Q: The target is an AraC family transcriptional regulator from Rhodococcus, possibly a single domain: MTFTVVKAEPCLVGGFVVPGAEPGVFGESGDLTDFTLERLRLRKIRDLMAVFTCHPRVGWSAVFGYRLDDPDDLETGDSMIRVGERYAARFVPDGPSPDLYKDLWRQVEMAEKEGVINRAYTQELAVIPERGEPVLYISVV

The starting binder is a nanobody, numbered sequentially rather than by an antibody scheme: QVQLVESGGGLVQVGGSLRLSCVVSGSVSSVKPMGWYRQAPGKRREMVADIYGSGVTDYAGSVKGRFTISRDNAKKTSYLQMNNVKPEDTGVYYCRLGWLGGYWGQGTQVTVSS

Where do they meet?

A: The binder's CDR1 and CDR2 face a helical stretch of the target bearing Asp31, Asp34, Glu38, Arg41 and Leu42. CDR3 reaches target Leu37, Tyr101 and Ile128, and the loop around Asp99. Every structure and outcome here is a computed prediction, not a laboratory measurement.

Q: The first candidate combines p.Gly53Asn in CDR2 and p.Gly102Pro in CDR3. Gly53 grazes target Glu38, and Gly102 brushes target Asp99 and Lys102. What happens?

A: The predicted effect is negative, and no reliable pose emerges. Both substitutions sacrifice glycine's flexibility, but their effects cannot be separated.

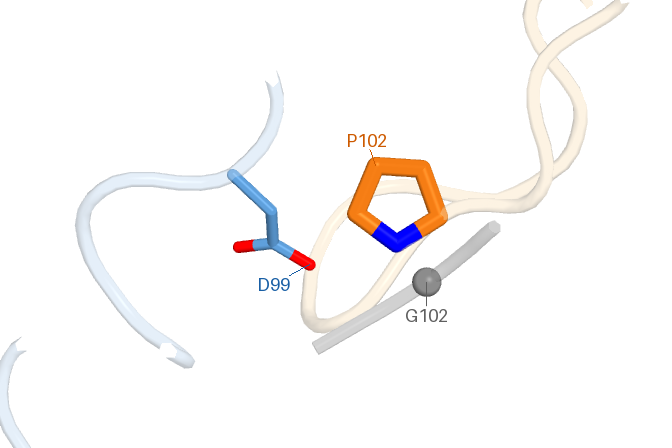
Binder p.Gly102Pro beside target Asp99, with the old side chain gray, the new one orange and target residues blue. Each close-up shows one of several predicted models, with close polar atoms joined by dashes; the description keeps to bonds found in a majority of the models.

Q: What about p.Val31Thr, p.Lys32Ser and p.Gly102Pro? In CDR1, Val31 rests against target Asp31, while Lys32 forms salt bridges with target Asp31 and Asp34 and hydrogen-bonds to the Gly27 backbone.

A: This candidate is inferior by the score, with its placement uncertain. Losing a positive charge beside acidic residues is one plausible cause.

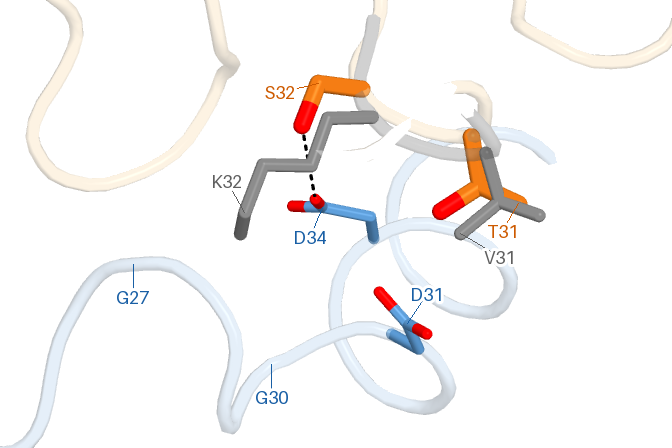
Binder p.Lys32Ser and p.Val31Thr near target Gly27, Asp31 and Asp34.

Q: Next come p.Ser54Phe and p.Gly101Ser. Ser54 in CDR2 hydrogen-bonds to target Glu38; Gly101 in CDR3 skims target Phe26, Asp99, Tyr101 and Lys102.

A: The modelled interaction gets much weaker, leaving no dependable pose. Phenylalanine cannot replace serine's side-chain hydrogen bond, though either substitution could be responsible.

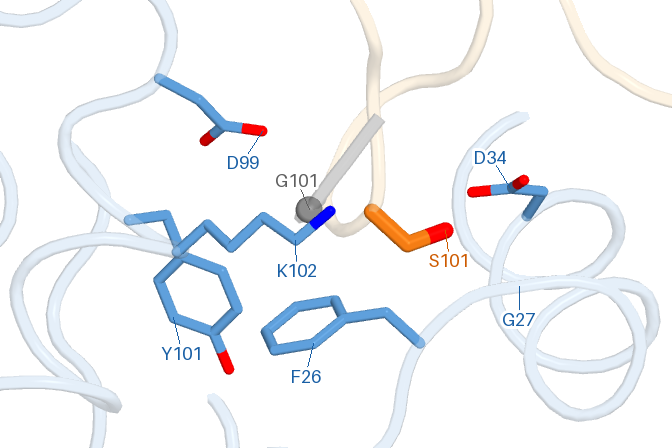
Binder p.Gly101Ser among target Phe26, Asp99, Tyr101 and Lys102.

Q: And p.Gly53Ala with p.Leu100Ile? Leu100 in CDR3 nestles against target Leu37, Phe64, Tyr101 and Ile128.

A: The pair is predicted to diminish binding, and the pose is unresolved. Isoleucine branches nearer the backbone and may fit this hydrophobic pocket less well, but alanine could also contribute.

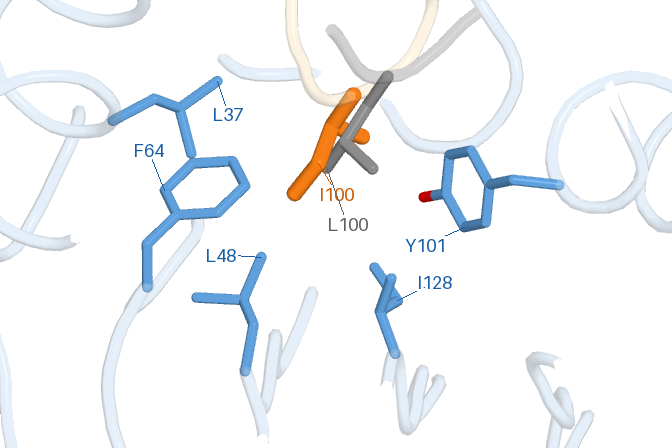
Binder p.Leu100Ile among target Leu37, Phe64, Tyr101 and Ile128.

Q: How do p.Tyr52Leu, p.Arg96Leu and p.Gly101Ser fare? Tyr52 in CDR2 lies against target Glu38 and Leu42, and Arg96 in CDR3 forms a salt bridge with target Asp99.

A: Their predicted effect is negative. Leucine at 96 cannot make that bridge, but without a trustworthy pose the cause stays open.

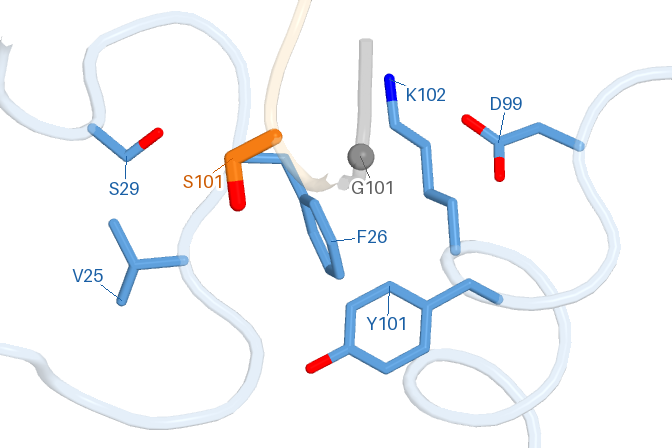
Binder p.Gly101Ser near target Phe26, Asp99 and Tyr101.

Q: Take p.Gly101Thr alone, at the glycine that skims target Asp99 and Tyr101.

A: The modelled interaction gets weaker, and the binder has no clear placement. With its current neighbours, the loop may struggle to accommodate a side chain there.

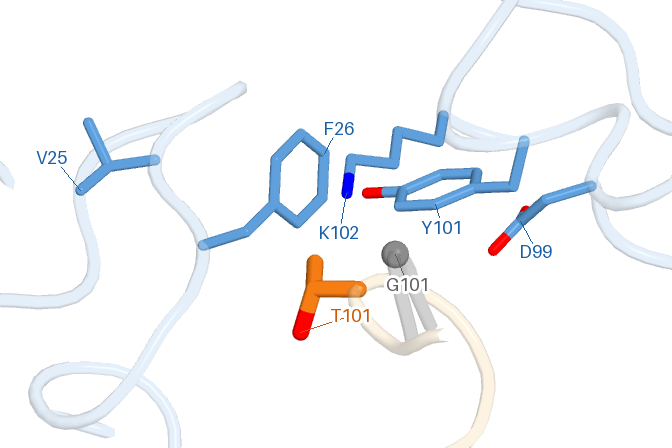
Binder p.Gly101Thr, laid onto the earlier design's pose, near target Phe26, Asp99 and Tyr101.

Q: What does p.Tyr52Arg do to the position facing target Glu38 and Leu42?

A: It is predicted to diminish binding sharply, with no reliable pose. Arginine might pair with Glu38, but it also brings positive charge near target Arg41 and probably suits Leu42 poorly.

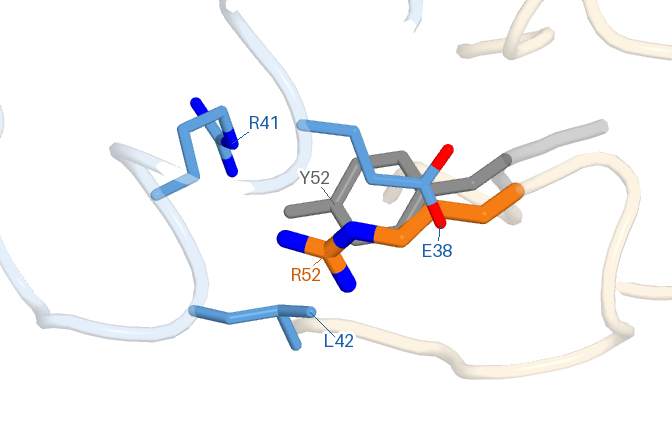
Binder p.Tyr52Arg near target Glu38, Arg41 and Leu42.

Q: Consider p.Lys32Ser, p.Trp99Tyr and p.Gly102Pro. Trp99 in CDR3 spreads across target Leu37, Glu38 and Arg41.

A: The combination is inferior by the score and yields no settled pose. A smaller ring, a lost charge or a stiffer loop could each matter. The starting design remains the running best.

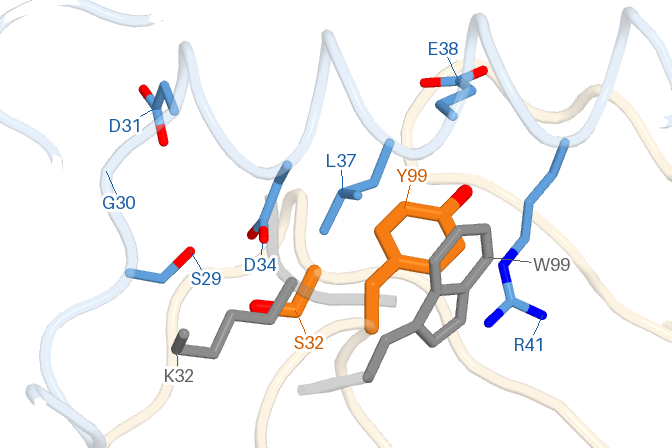
Binder p.Trp99Tyr and p.Lys32Ser along target Asp31, Asp34, Leu37, Glu38 and Arg41.

Q: What about p.Asp58Glu? Asp58 in CDR2 forms a salt bridge with target Arg41.

A: The predicted effect is positive, making this the running best. Glu58 pairs with target Arg46 instead. Its extra methylene probably lets the same charge reach that loop arginine.

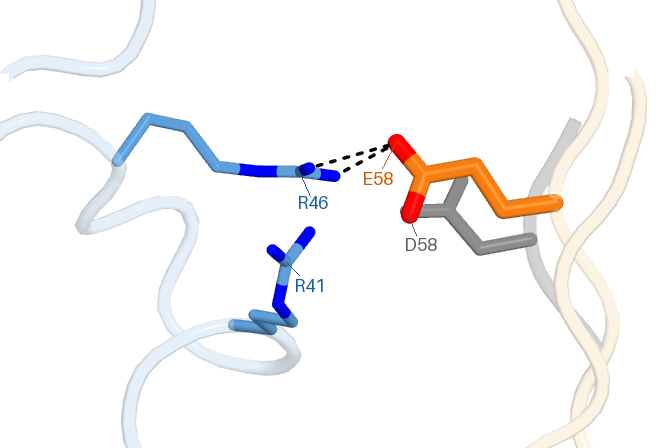
Binder p.Asp58Glu beside target Arg41 and Arg46.

Q: Then p.Glu58Asn replaces the residue bridging to target Arg46.

A: The modelled interaction gets far weaker, and the pose becomes uncertain. Asparagine is shorter and neutral. Since similarly sized aspartate supports a salt bridge, the missing charge is the likelier cause.

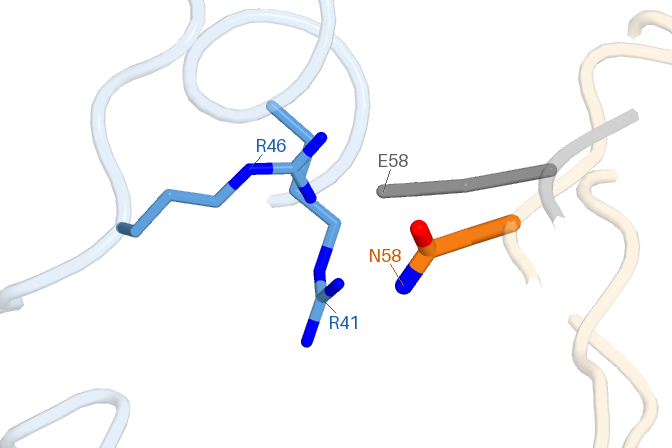
Binder p.Glu58Asn beside target Arg41 and Arg46.

Q: How about p.Arg96Lys with p.Leu100Phe? In the running best, Arg96 only brushes target Asp99, and Leu100 contacts target Leu37, Tyr101 and Ile128.

A: They are predicted to boost binding, and both carry forward. Lys96 has no steady target contact, while Phe100 keeps leucine's partners and adds target Leu48. Binder Val31 gains contact with target Asp34 as binder Pro33 loses it, and binder Lys32 gains hydrogen bonds to target Ser29. The ring may fill the pocket better, but neither substitution is isolated.

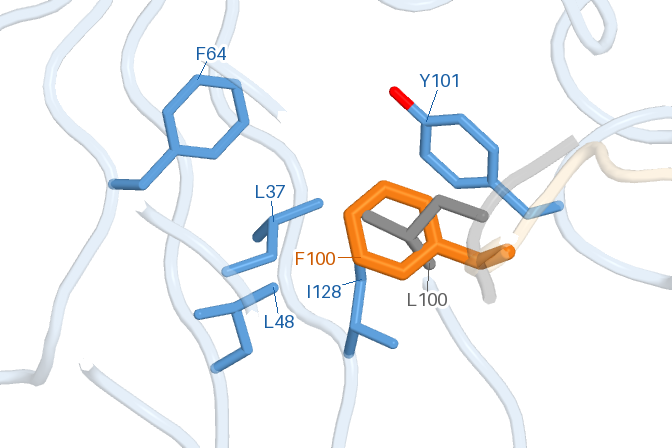
Binder p.Leu100Phe among target Leu37, Leu48, Tyr101 and Ile128.

Q: What does p.Gly101Thr do in this background? Gly101's backbone now hydrogen-bonds to target Asp99 and the backbone of target Gly27.

A: The predicted effect is strongly negative, with no dependable pose. Threonine may disturb the close backbone approach in this setting.

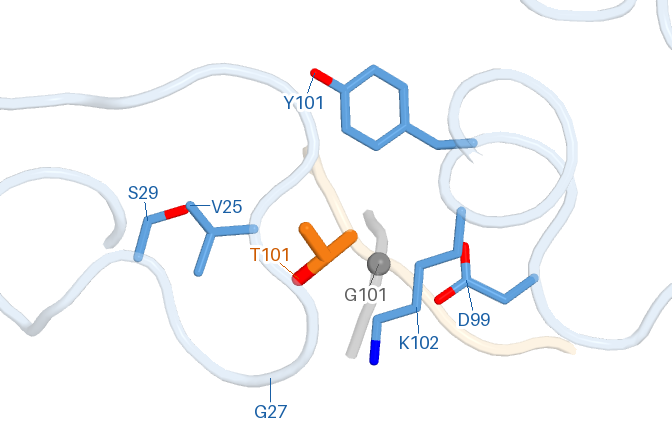
Binder p.Gly101Thr near target Gly27, Asp99 and Tyr101.

Q: Next are p.Gly53Phe, p.Glu58Val and p.Phe100Leu. Gly53 grazes target Glu38, Glu58 bridges to target Arg46, and Phe100 occupies the hydrophobic pocket.

A: This candidate is far inferior by the score. Phe53 still only grazes Glu38, Leu100 keeps the pocket contacts, and Val58 merely brushes target Arg41. Binder Trp99 gains target Leu48 but loses a hydrogen bond to the target Asp34 backbone, and binder Lys32 releases target Ser29. The lost charge at 58 is a likely contributor, as with asparagine.

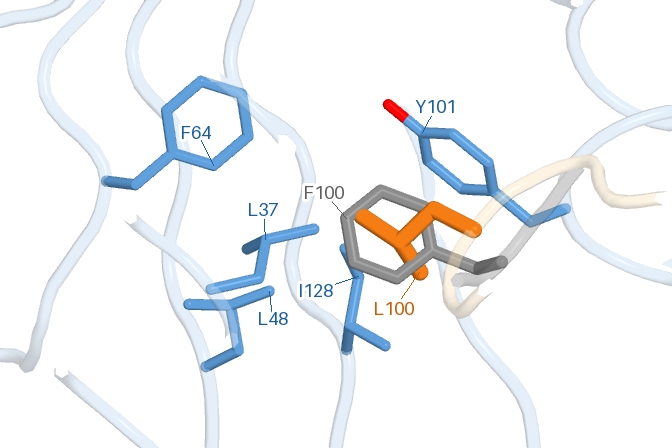
Binder p.Phe100Leu among target Leu37, Leu48, Tyr101 and Ile128.

Q: And p.Gly101Ser alone, where the backbone bonds to target Gly27 and Asp99?

A: Predicted binding diminishes greatly, and no clear pose results. Even a small side chain seems to upset this arrangement of the loop.

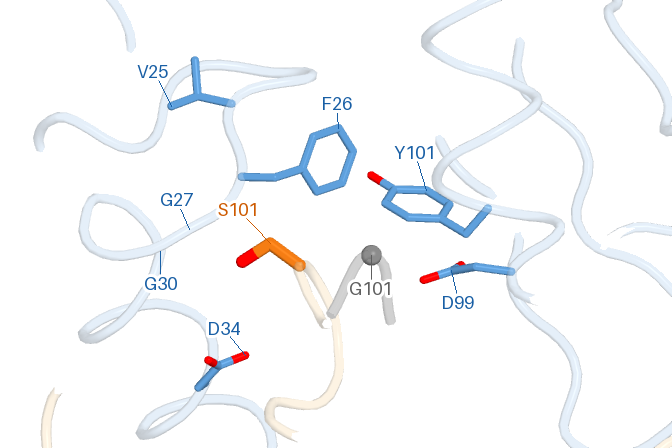
Binder p.Gly101Ser near target Gly27, Asp99 and Tyr101.

Q: What of p.Val31Ile? Val31 now sits against target Asp31, Asp34 and Phe35.

A: The modelled interaction gets much weaker. Ile31 only skims target Asp31 and Glu38. Binder Lys32 trades its bonds to target Ser29 for a salt bridge with target Asp31, binder Pro33 regains target Asp34, and binder Gly102 loses its bond to target Asp99. The extra bulk may shift how the loops sit.

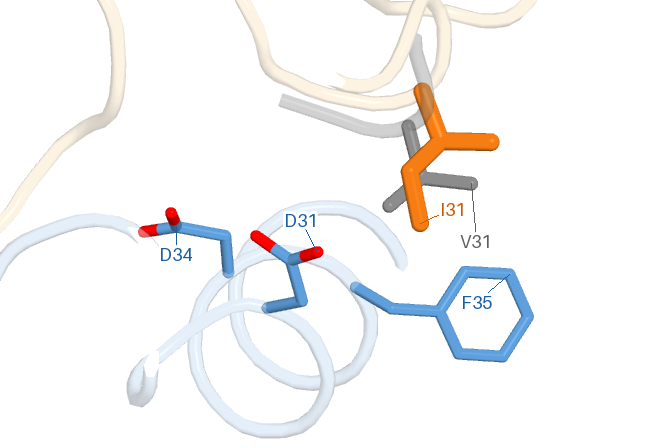
Binder p.Val31Ile against target Asp31, Asp34 and Phe35.

Q: Suppose p.Val31Ile comes with p.Tyr52Leu. Tyr52 currently contacts target Glu38, Arg41 and Leu42.

A: The predicted effect is strongly negative. Ile31 keeps valine's contacts here, and Leu52 loses Arg41, which gains a salt bridge with binder Asp50. Binder Lys32, Trp99 and Gly101 lose hydrogen bonds to the target backbone at Ser29, Asp34 and Gly27, respectively. Isoleucine alone already carries a large penalty, so leucine need not be the cause.

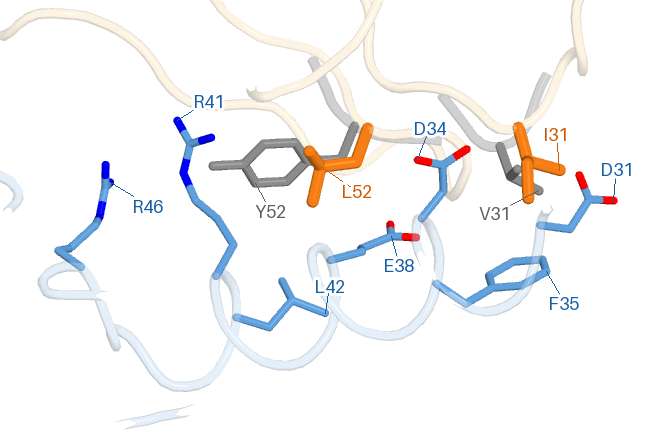
Binder p.Tyr52Leu and p.Val31Ile along target Asp34, Phe35, Glu38, Arg41 and Leu42.

Q: How do p.Ser29Lys, p.Phe100Lys and p.Gly102Asn fare? Ser29 in CDR1 hydrogen-bonds to target Asp31, Phe100 fills the pocket, and Gly102's backbone bonds to target Asp99 and Lys102.

A: They are far inferior by the score, with no reliable placement. Burying lysine's charge among hydrophobic residues is probably costly, although the other substitutions may add to the loss.

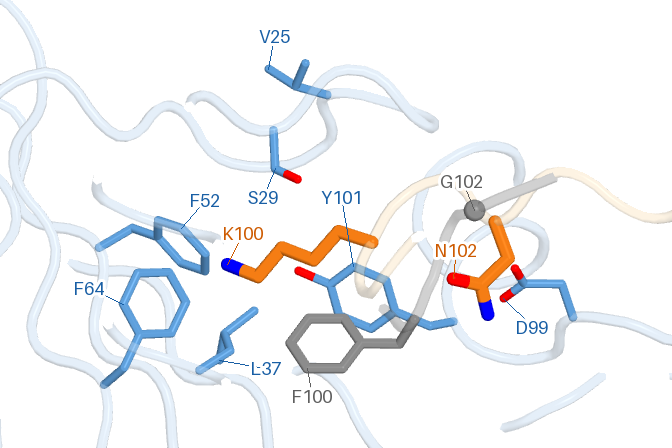
Binder p.Phe100Lys and p.Gly102Asn, laid onto the earlier design's pose, near target Leu37, Phe64, Asp99 and Tyr101.

Q: What about p.Tyr52Leu, p.Gly53His and p.Gly101Thr? Tyr52 contacts target Glu38, Arg41 and Leu42, Gly53 grazes Glu38, and Gly101 bonds to target Gly27 and Asp99.

A: The modelled interaction gets stronger, and all three enter the running best. Leu52 keeps tyrosine's partners, His53 only brushes Glu38, and Thr101 hydrogen-bonds to Asp99 and rests against target Tyr101. Binder Ser29 and Lys32 gain contacts with target Asp34, and binder Asp50 bridges to Arg41. Binder Lys32 releases target Ser29, and framework Arg45 leaves target Pro98. Since threonine alone is unfavorable, the CDR2 substitutions may reseat the binder to accommodate it, but the contacts do not establish this.

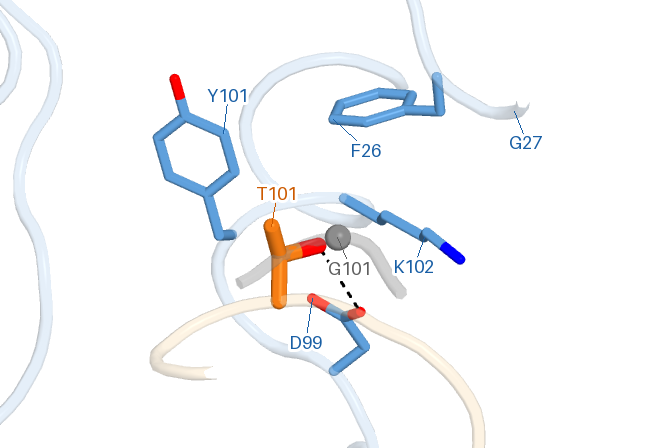
Binder p.Gly101Thr near target Gly27, Asp99 and Tyr101.

Q: Which design is best overall?

A: That candidate, which carries p.Tyr52Leu, p.Gly53His, p.Asp58Glu, p.Arg96Lys, p.Leu100Phe and p.Gly101Thr. It is far superior to the start by the score, and its interface is predicted with confidence.

Its sequence is: QVQLVESGGGLVQVGGSLRLSCVVSGSVSSVKPMGWYRQAPGKRREMVADILHSGVTEYAGSVKGRFTISRDNAKKTSYLQMNNVKPEDTGVYYCKLGWFTGYWGQGTQVTVSS

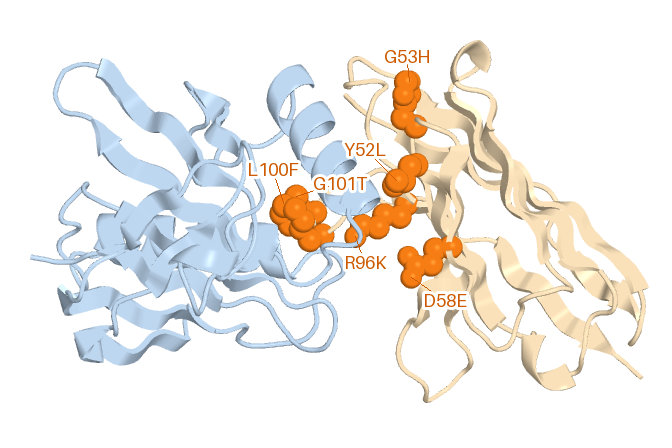
The final complex, with the target pale blue, the binder pale orange and side chains that differ from the start as orange spheres.

Q: What does this target want from a binder?

A: The predictions favor a hydrophobic CDR3 anchor surrounded by matched polar contacts. Binder Phe100 fills the pocket of target Leu37, Leu48, Tyr101 and Ile128, with binder Trp99 alongside. Target Arg41 and Arg46 call for acidic partners: binder Glu58 reaches both in the final design, and binder Asp50 also pairs with Arg41.

Along the target helix, the favored design uses Ser29 and Ser54 for hydrogen bonds, Lys32 for a salt bridge to target Asp34, compact Val31 against target Phe35, and hydrophobic Leu52 against target Leu42. Binder Thr101 and the Gly102 backbone engage target Asp99.

The predictions argue against a neutral residue at binder position 58, arginine at 52 and isoleucine at 31. Lysine at 100, proline at 102, serine at 32 and phenylalanine at 54 are suspect, though seen only in combinations. Position 101 depends on context: glycine beats serine or threonine as lone substitutions, and threonine is favored only together with Leu52 and His53.